A binder for this site on the plasmid stabilization protein ParE, from Sphingomonadales, had to cope with mixed chemistry. The surface was mostly helical, with a short stretch of strand, and set aliphatic and aromatic side chains among polar groups and charges of both signs. Covering nonpolar surface generally pays, but taking water away from a polar group is costly unless it finds a new partner.

Target sequence: MPEGYASELQRRCVIHLVLRPRARRDLANIWLYTADRWGTDHADAYVASINAEMDRILAFPQSGSRVVGLPDDYRKIRSGSHRAIYRWTDAELIVVRVVHAREDVAEDWATE

The starting binder was a nanobody (VHH) of 112 residues: EVQLVESGGGLVQAGGSLRLSCVASGITYNTFFEAWYRQPPGNERDWVATIISEIIVYADSVKGRFTVSRDNAKNTLYLQMNSLEPEDTATYYCWDLLRAIWGQGTLVTVSS

Folding the sequences together gives this model.
């Protein structure tokens, strides 16, 4: 069951997705780059796929890989050519960054 | 469940103006990747404009004539359409990119 949050069963165990301002800018830049190269339909689909992966892990936040150099509640999950860096609480899955998958770990994600 | 509802369509003479609205309801987190699309009768859906956070990008065919804006307090996306031409005749849809949902559409007919 998934995803979509629309299911009535989701009311009983809700962790909801939050994107920090830097993560929103990361997604905007990814969309712009992708649209410039492959068109808006491709960019829409690609960014939607990144978001769908983040939604999928709401039920199981620990499924991502640990990030070297960050506390244990920070994880990463890959989607396409990018990785979402996130942490979570009892109520929220918080996406801190969305970076290119081959990029070295950036040290500027401490901000909200 | 998130729903998008477009309104403001109608019949207008060439050279005229219309303002479309897209109201989002049932939102559990911020919407910041939205778009307007249109489908002319008997044709494929065409991209019109995308708003990503505060960045707005337009299709070449509408630049200078159409303006996107958003009222975040009302979760409403607007499309101001000026200098309308018969070729703008279409059903206009709003799209929430991250949730991958479409509104039901509002018909705009521009008479010559």
């Amino acid at each position: 069951m998934p995803e979509g949050y629309a299911s009535e069963l989701q009311r009983r165990c809700v962790i909801h997705l939050v994107l920090r301002p830097r993560a929103r800018r990361d997604l905007a830049n990814i969309w712009l780059y992708t649209a410039d190269r492959w068109g808006t339909d491709h960019a829409d689909a690609y960014v939607a796929s990144i978001n769908a992966e983040m939604d999928r892990i709401l039920a199981f936040p620990q499924s991502g890989s640990r990030v070297v150099g960050l506390p244990d509640d920070y994880r990463k999950i890959r989607s396409g050519s990018h990785r979402a860096i996130y942490r979570w609480t009892d109520a929220e899955l918080i996406v801190v960054r969305v970076v290119h998958a081959r990029e070295d770990v950036a040290e500027d994600w401490a901000t909200e | 469940e998130v729903q998008l509802v477009e309104s403001g369509g109608g019949l207008v003479q060439a050279g005229g103006s219309l303002r479309l609205s897209c109201v989002a309801s049932g939102i559990t987190y911020n919407t910041f990747f939205e778009a307007w699309y249109r489908q002319p009768p008997g044709n494929e859906r065409d991209w019109v404009a995308t708003i990503i956070s505060e960045i707005i990008v337009y299709a070449d065919s509408v630049k200078g004539r159409f303006t996107v804006s958003r009222d975040n307090a009302k979760n409403t996306l607007y499309l101001q359409m000026n200098s309308l031409e018969p070729e703008d005749t279409a059903t206009y849809y709003c799209w929430d990119l991250l949730r991958a949902i479409w509104g039901q559409g509002t018909l705009v007919t521009v008479s010559s």

All structures and binding outcomes here were predicted computationally, and none was measured in the laboratory. Numbering is sequential along each chain and follows no antibody scheme. A script chose the mutations, and each candidate was made from, and compared with, the incumbent: the best design up to that point.

## Candidate 1: Leu98Glu

With Leu98Glu, the binder was predicted to hold the target less avidly. In CDR3, Leu98 had rested against the target's Asn51 and formed a backbone hydrogen bond to it. Glutamate lost that bond and only grazed the target's Asn51 and Asp55. A carboxylate was probably a poor substitute for nonpolar bulk so near an aspartate. The starting design remained the incumbent.

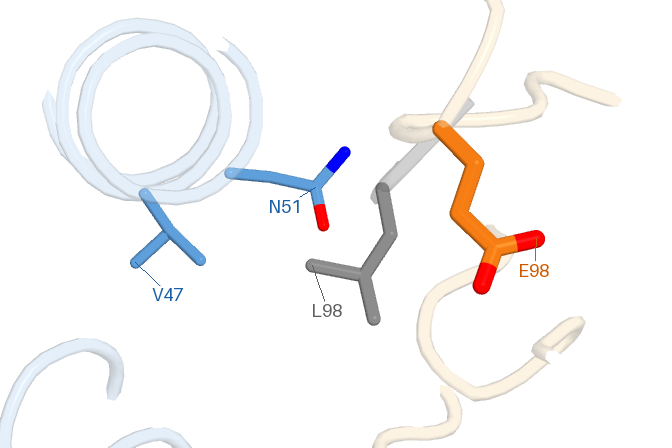
Leu98Glu, with the old side chain in gray, the new one in orange, and the target's Val47 and Asn51 in blue. Dashes in these pictures mark polar contacts in a single prediction; the description keeps to bonds found in a majority of the models.

## Candidate 2: Phe32Lys/Ser53Asp

The Phe32Lys/Ser53Asp pair boosted predicted affinity for the target. Ser53 in CDR2 had lacked a consistent partner, whereas aspartate formed salt bridges with the target's Arg24 and Arg25. In CDR1, Phe32 had lain against the target's Leu19 and Arg24, and lysine replaced that packing with a positive charge close to the arginine.

The salt bridges plausibly outweighed this repulsion, although neither mutation was tried alone. Elsewhere, the binder's Phe33 gained contact with the target's Arg24, and its Leu97 left the target's Asp44 and Val47. Both mutations were carried forward.

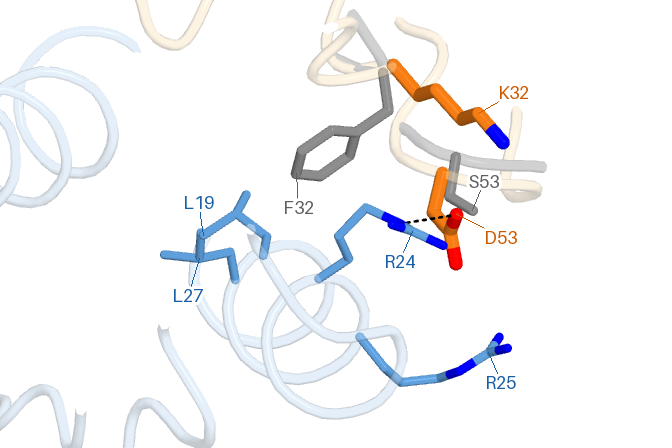
Phe32Lys/Ser53Asp with the target's Leu19, Arg24, Arg25 and Leu27.

## Candidate 3: Leu98Ile

Variant Leu98Ile, modelled against the target, showed a loss in affinity and was dropped. Isoleucine still touched the target's Asn51, but the backbone hydrogen bond disappeared, as it had with glutamate. Hydrophobicity alone therefore seemed insufficient, and leucine's particular shape may have helped position the loop for that bond.

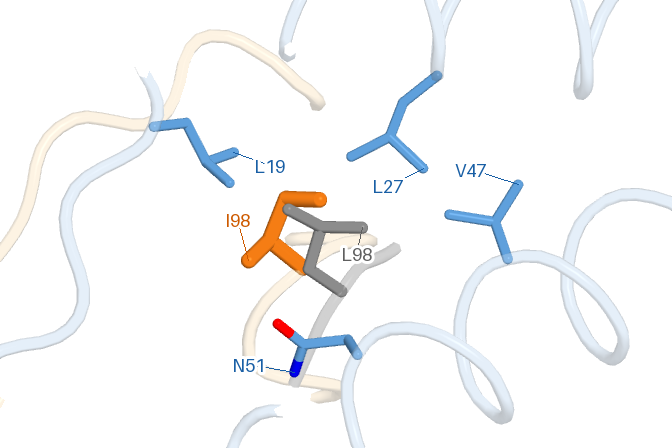
Leu98Ile with the target's Leu19, Leu27, Val47 and Asn51.

## Candidate 4: Tyr29Val/Thr50Ile

With Tyr29Val/Thr50Ile, the binder was expected to bind less tightly. Tyr29 in CDR1 had just brushed the target's Leu17, and valine made no lasting contact. In CDR2, Ile50 leaned on the target's Trp31 as threonine had. The binder as a whole shifted, however, and among other changes its Phe33 left the target's Arg24 and Leu27 while its Ile52 left Trp31. The loss could not be assigned to either mutation, and neither was kept.

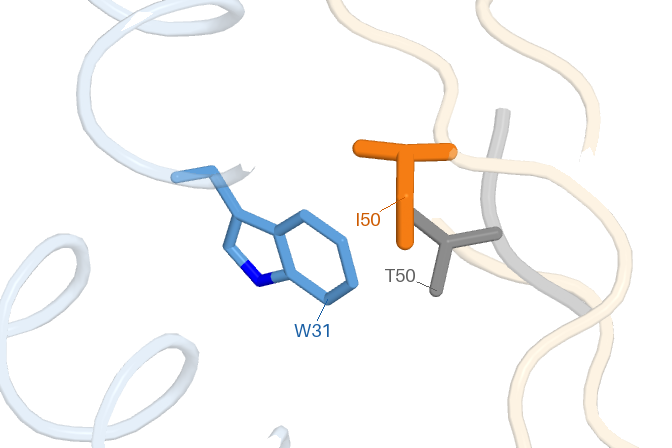
Thr50Ile beside the target's Trp31.

## Candidate 5: Thr28Trp

Once the binder acquired Thr28Trp, the complex was computed to be about as stable as before. Neither threonine nor tryptophan at this CDR1 position engaged the target consistently, so the large ring apparently had little to contribute. The framework's Trp47 lost contact with the target's Trp31 at no evident cost. The incumbent stood.

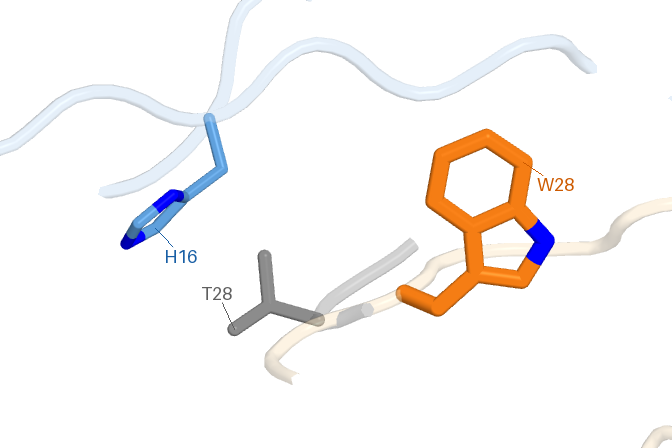
Thr28Trp with the target's His16.

## Candidate 6: Tyr29Ala

The predicted outcome of Tyr29Ala was weaker binding to the target, and tyrosine stayed. Alanine gave up the faint contact with the target's Leu17, and the binder's Trp47 again parted from the target's Trp31. These small changes did not readily explain the result, particularly as the second had been tolerated in the previous candidate.

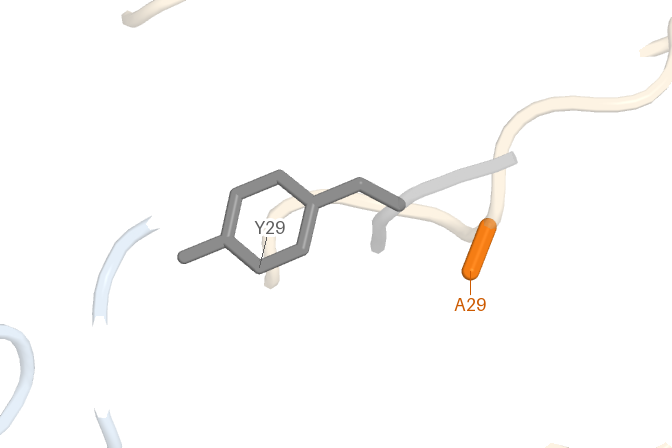
Tyr29Ala, with the old binder laid onto the new pose and no target residue near enough to draw.

## Candidate 7: Phe33Leu

With Phe33Leu, the predictions suggested a much less avid binder. Phe33 in CDR1 had nestled among the target's helical residues Arg24, Leu27, Ala28 and Val47. The leucine variant could not be placed reliably on the target, so its contacts were unknown. A broad, flat ring probably covered this largely nonpolar patch better than a smaller branched chain could. Phenylalanine was retained.

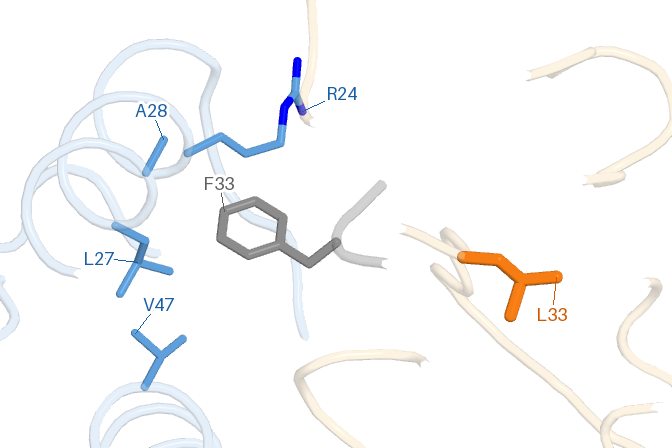
Phe33Leu, with the variant laid onto the earlier design's pose, beside the target's Arg24, Leu27, Ala28 and Val47.

## Candidate 8: Thr28Val/Ile55Ser

The Thr28Val/Ile55Ser mutations left predicted affinity roughly unchanged. The binder's position 28 again found no regular partner. In CDR2, Ile55 had made a nonpolar contact with the target's Leu32, and serine instead hydrogen bonded to the target's Arg25. One interaction may have compensated for the other. The pair was not adopted.

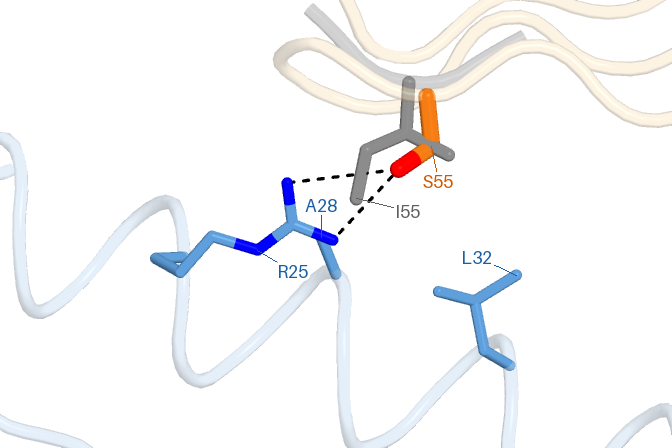
Ile55Ser with the target's Arg25, Ala28 and Leu32.

## Candidate 9: Tyr29Arg

Variant Tyr29Arg, assessed against the target, gave a computed loss in affinity. Where tyrosine had hardly reached the target's Leu17, arginine settled against it and added a salt bridge to the target's Asp55. The contacts thus looked richer and did not account for the loss. An ion pair does not always repay the cost of desolvating and immobilizing a long side chain, which may have mattered here. The incumbent was unchanged.

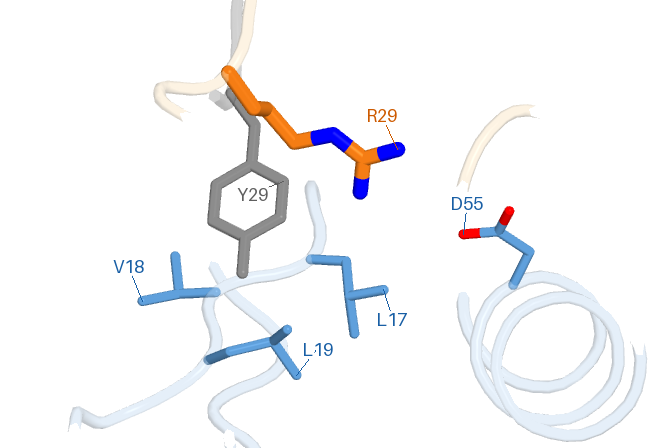
Tyr29Arg with the target's Leu17, Val18, Leu19 and Asp55.

## Candidate 10: Leu97Ile

With Leu97Ile, the binder was expected to bind more tightly. In the incumbent, Leu97 of CDR3 had touched the target's Trp31. Isoleucine lay against the target's Asp44 instead, and the binder's nearby Trp95 gained a hydrogen bond to that aspartate. Because the two residues are isomers, the benefit probably came from shape, with branching next to the backbone seating the loop better on the helix. Leu97Ile joined Phe32Lys/Ser53Asp in the incumbent.

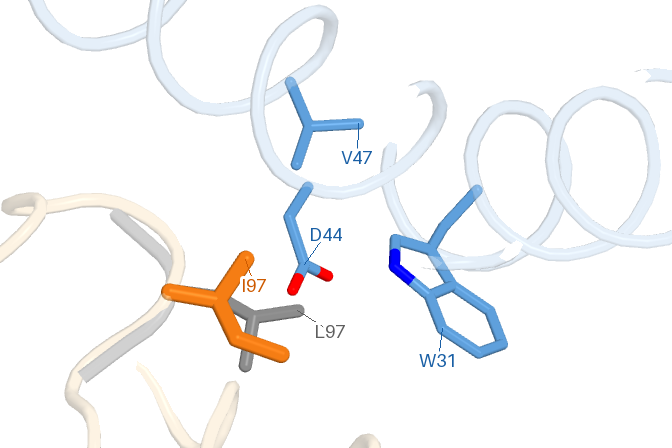
Leu97Ile with the target's Trp31, Asp44 and Val47.

## Candidate 11: Ile52Phe/Ile97His

When the binder acquired Ile52Phe/Ile97His, the modelled complex became far less stable. Ile52 in CDR2 had covered the target's Ala28 and Trp31, and phenylalanine kept the first but exchanged the second for Arg24. His97 met the target's Trp31 and hydrogen bonded to its Asp44, in place of isoleucine's packing there.

The binder's Tyr29, which in this incumbent reached the target's strand, also lost its contact with Val18 and its hydrogen bond to the Leu19 backbone. Either new ring could have disturbed the fit, and both were discarded.

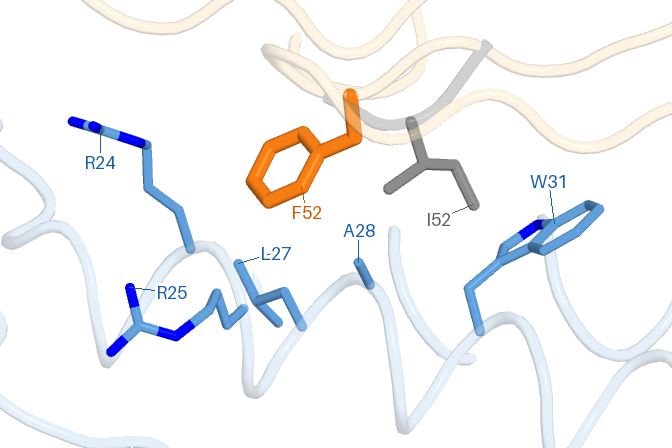
Ile52Phe with the target's Arg24, Arg25, Leu27, Ala28 and Trp31.

## Candidate 12: Ile97Met

The outcome of Ile97Met was a large predicted loss of binding. Methionine lay on the target's Trp31 and Val47 instead of Asp44. Hydrogen bonds from the binder's Trp95 to the target's Asp44, and from its Tyr29 to the target's Leu19 backbone, both vanished. A flexible, unbranched chain seemed unable to reproduce the fit of isoleucine, which was kept.

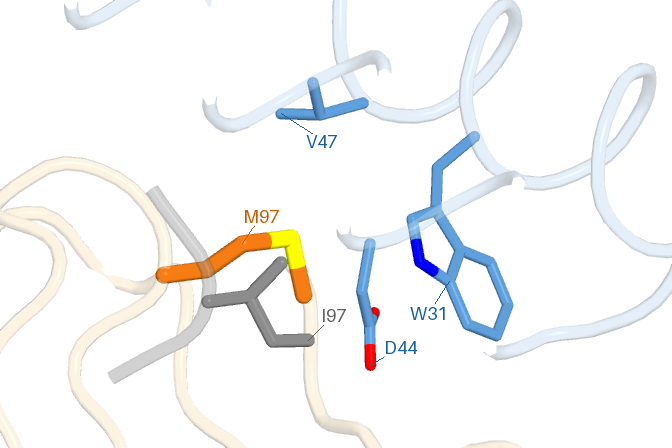
Ile97Met with the target's Trp31, Asp44 and Val47.

## Candidate 13: Ile52Lys

With Ile52Lys, the binder was predicted to hold the target much as before. Lysine stayed on the target's Ala28, left Trp31 and lay along Arg24 despite their like charges. Meanwhile the binder's Lys32 withdrew from that arginine, Phe33 picked up the target's Trp31, and the framework's Tyr37 hydrogen bonded to the target's Thr40. These adjustments may have cancelled out. The incumbent kept Ile52.

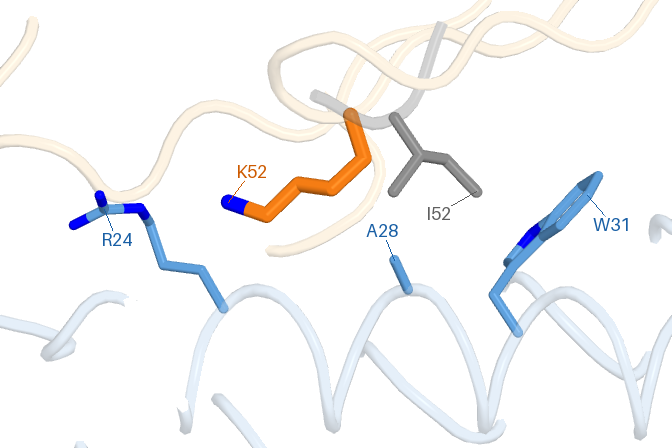
Ile52Lys with the target's Arg24, Ala28 and Trp31.

## Candidate 14: Tyr29Trp/Lys32Phe

The Tyr29Trp/Lys32Phe mutations spared predicted affinity without improving it. Tyr29 had lain on the target's Val18 and Leu19 and hydrogen bonded to the Leu19 backbone and Arg24, whereas tryptophan held no persistent contact. Restoring the binder's Phe32 preserved packing on Arg24 and removed the neighbouring positive charge. Relief of that repulsion may have offset the loss of tyrosine, but the effects were not separated. Neither mutation went forward.

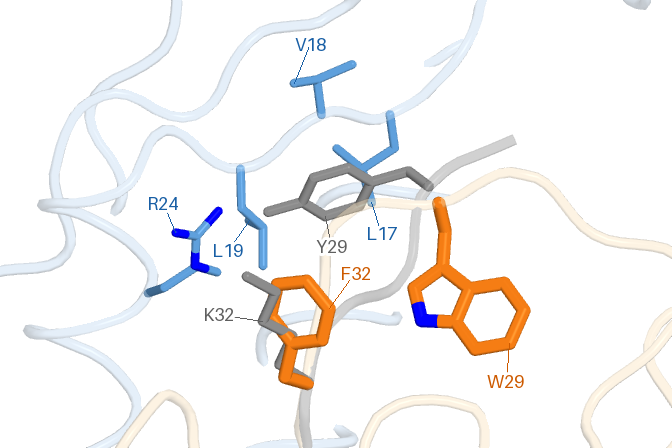
Tyr29Trp/Lys32Phe with the target's Leu17, Val18, Leu19 and Arg24.

## Candidate 15: Ile97Phe

Variant Ile97Phe, modelled with the target, showed a steep fall in affinity and was set aside. Phenylalanine still touched the target's Asp44 and added Trp31 and Val47. Over in CDR1, however, Tyr29 lost the target's Val18 and the bond to the Leu19 backbone, and Lys32 no longer pressed on the target's Arg24. As with methionine, touching more residues locally seemed to matter less than isoleucine's compact shape.

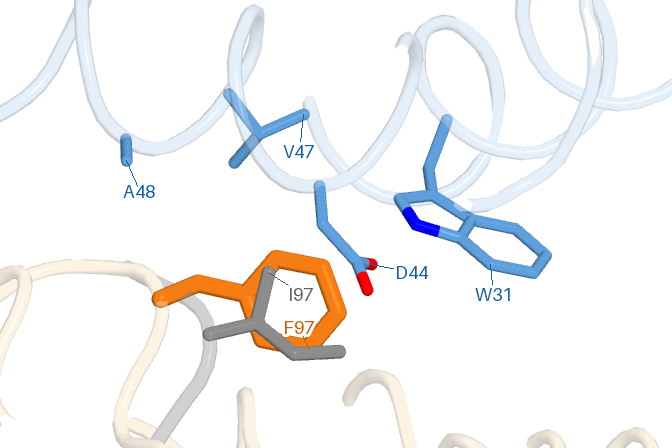
Ile97Phe with the target's Trp31, Asp44, Val47 and Ala48.

## Candidate 16: Tyr29Phe/Leu98Ala

With Tyr29Phe/Leu98Ala, the binder was expected to bind less tightly. Lacking the hydroxyl, Phe29 kept neither tyrosine's hydrogen bonds nor its hold on the target's strand. Ala98 still touched the target's Asn51 but lost leucine's backbone bond to it, along with the contact to the target's Val47, which the binder's Ile97 took up. The missing backbone bond echoed the earlier replacements of Leu98, though either mutation could have caused the loss. The incumbent held.

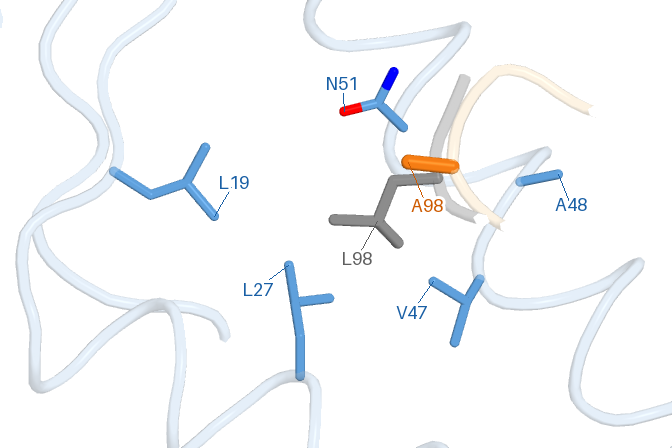
Leu98Ala with the target's Leu19, Leu27, Val47, Ala48 and Asn51.

## Candidate 17: Ile52Leu

After the binder acquired Ile52Leu, the complex was predicted to be more stable. Leucine preserved the contacts with the target's Ala28 and Trp31 and extended to its Leu32. Moving the branch one carbon outward probably let the side chain cover more of this nonpolar helix face.

CDR1 also rearranged. The binder's Asn30 replaced Tyr29 as the hydrogen bond partner of the target's Leu19 backbone, and its Thr31 replaced Lys32 against the target's Arg24. Ile52Leu was carried forward.

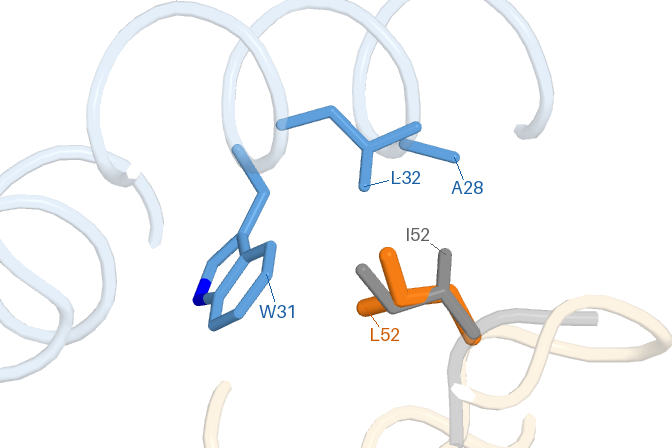
Ile52Leu with the target's Ala28, Trp31 and Leu32.

## Candidate 18: Phe33Leu

The computed outcome of Phe33Leu on the new incumbent was a loss of binding. Phe33 had sat on the target's Leu27 and Ala28, while leucine touched Arg24 and Leu27. The binder's Tyr29 returned to the target's strand, and its Asn30 and Thr31 gave up their newly gained contacts. The penalty was milder than in candidate 7, but both results suggested that the ring filled this patch better. Phe33 stayed.

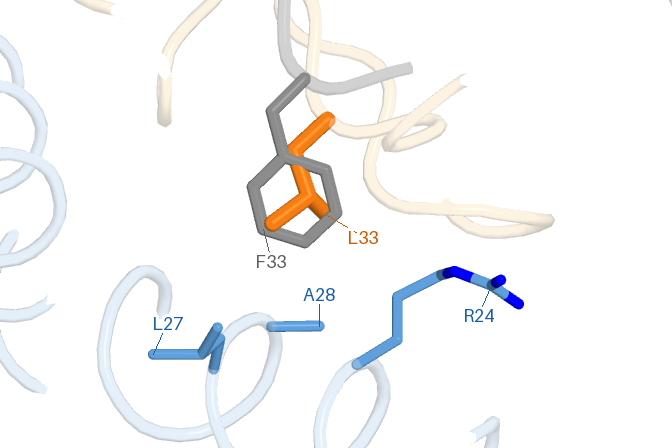
Phe33Leu with the target's Arg24, Leu27 and Ala28.

## Candidate 19: Asp53Tyr

With Asp53Tyr, the binder was predicted to bind far less avidly. Tyrosine lay against the target's Leu19 and Arg24 but could not replace aspartate's salt bridge to the arginine. The binder's Asn30 also lost its bond to the target's strand, and its Leu52 slipped off the target's Leu32. Together with candidate 2, this suggested that negative charge was worth more here than added surface. The mutation was rejected.

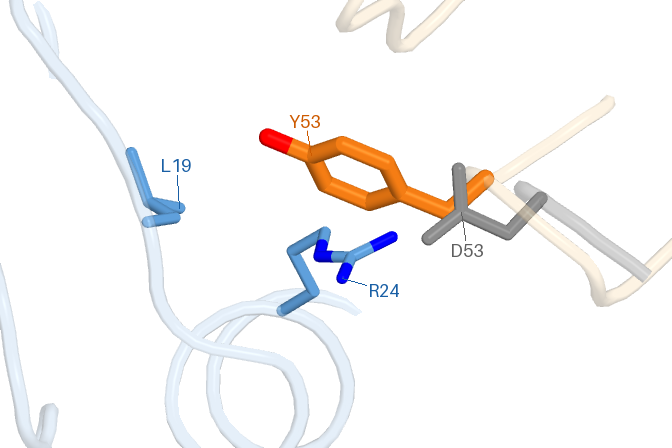
Asp53Tyr with the target's Leu19 and Arg24.

## The final design

The best design overall was candidate 17, which carried Phe32Lys/Ile52Leu/Ser53Asp/Leu97Ile. It was predicted to bind far better than the starting nanobody, and its interface was modelled with confidence.

Final sequence: EVQLVESGGGLVQAGGSLRLSCVASGITYNTKFEAWYRQPPGNERDWVATILDEIIVYADSVKGRFTVSRDNAKNTLYLQMNSLEPEDTATYYCWDILRAIWGQGTLVTVSS

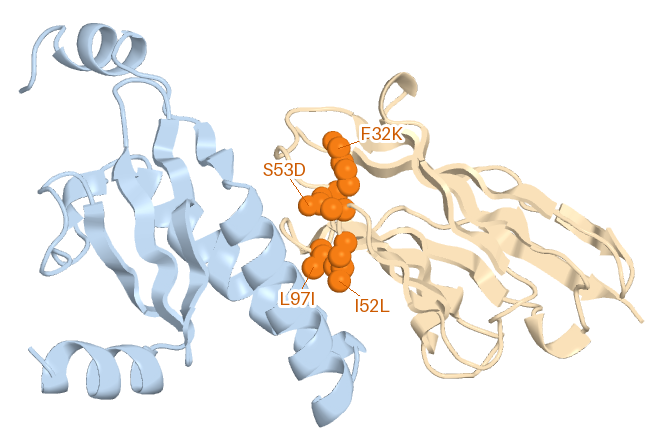
The whole final complex, with the target in pale blue, the binder in pale orange and the side chains that differ from the start as orange spheres.

## What the predictions favored

On the target's Leu27, Ala28, Trp31 and Leu32, the predictions favored well-fitted nonpolar side chains, notably phenylalanine at binder position 33 and leucine at 52. The binder's Trp47, Thr50 and Val57 also lay against Trp31, and its Ile55 met Leu32. For the target's Arg24, the preferred partner was an aspartate at binder position 53.

In CDR3, exact shape appeared to count. Isoleucine was favored at 97, against the target's Asp44, which also took hydrogen bonds from the binder's Tyr37 and Trp95. Leucine was favored at 98, with its backbone bond to the target's Asn51. In CDR1, no replacement improved on Tyr29, which ended up hydrogen bonded to the target's Asn51 and Asp55, although its partners varied between models.

The predictions argued against replacing the binder's Phe33 with leucine, trading the charge at 53 for a ring, putting longer or aromatic side chains at 97, substituting Leu98, or placing alanine or arginine at 29. Binder positions 28 and 55 looked more tolerant, and Lys32 was never shown to help predicted binding on its own.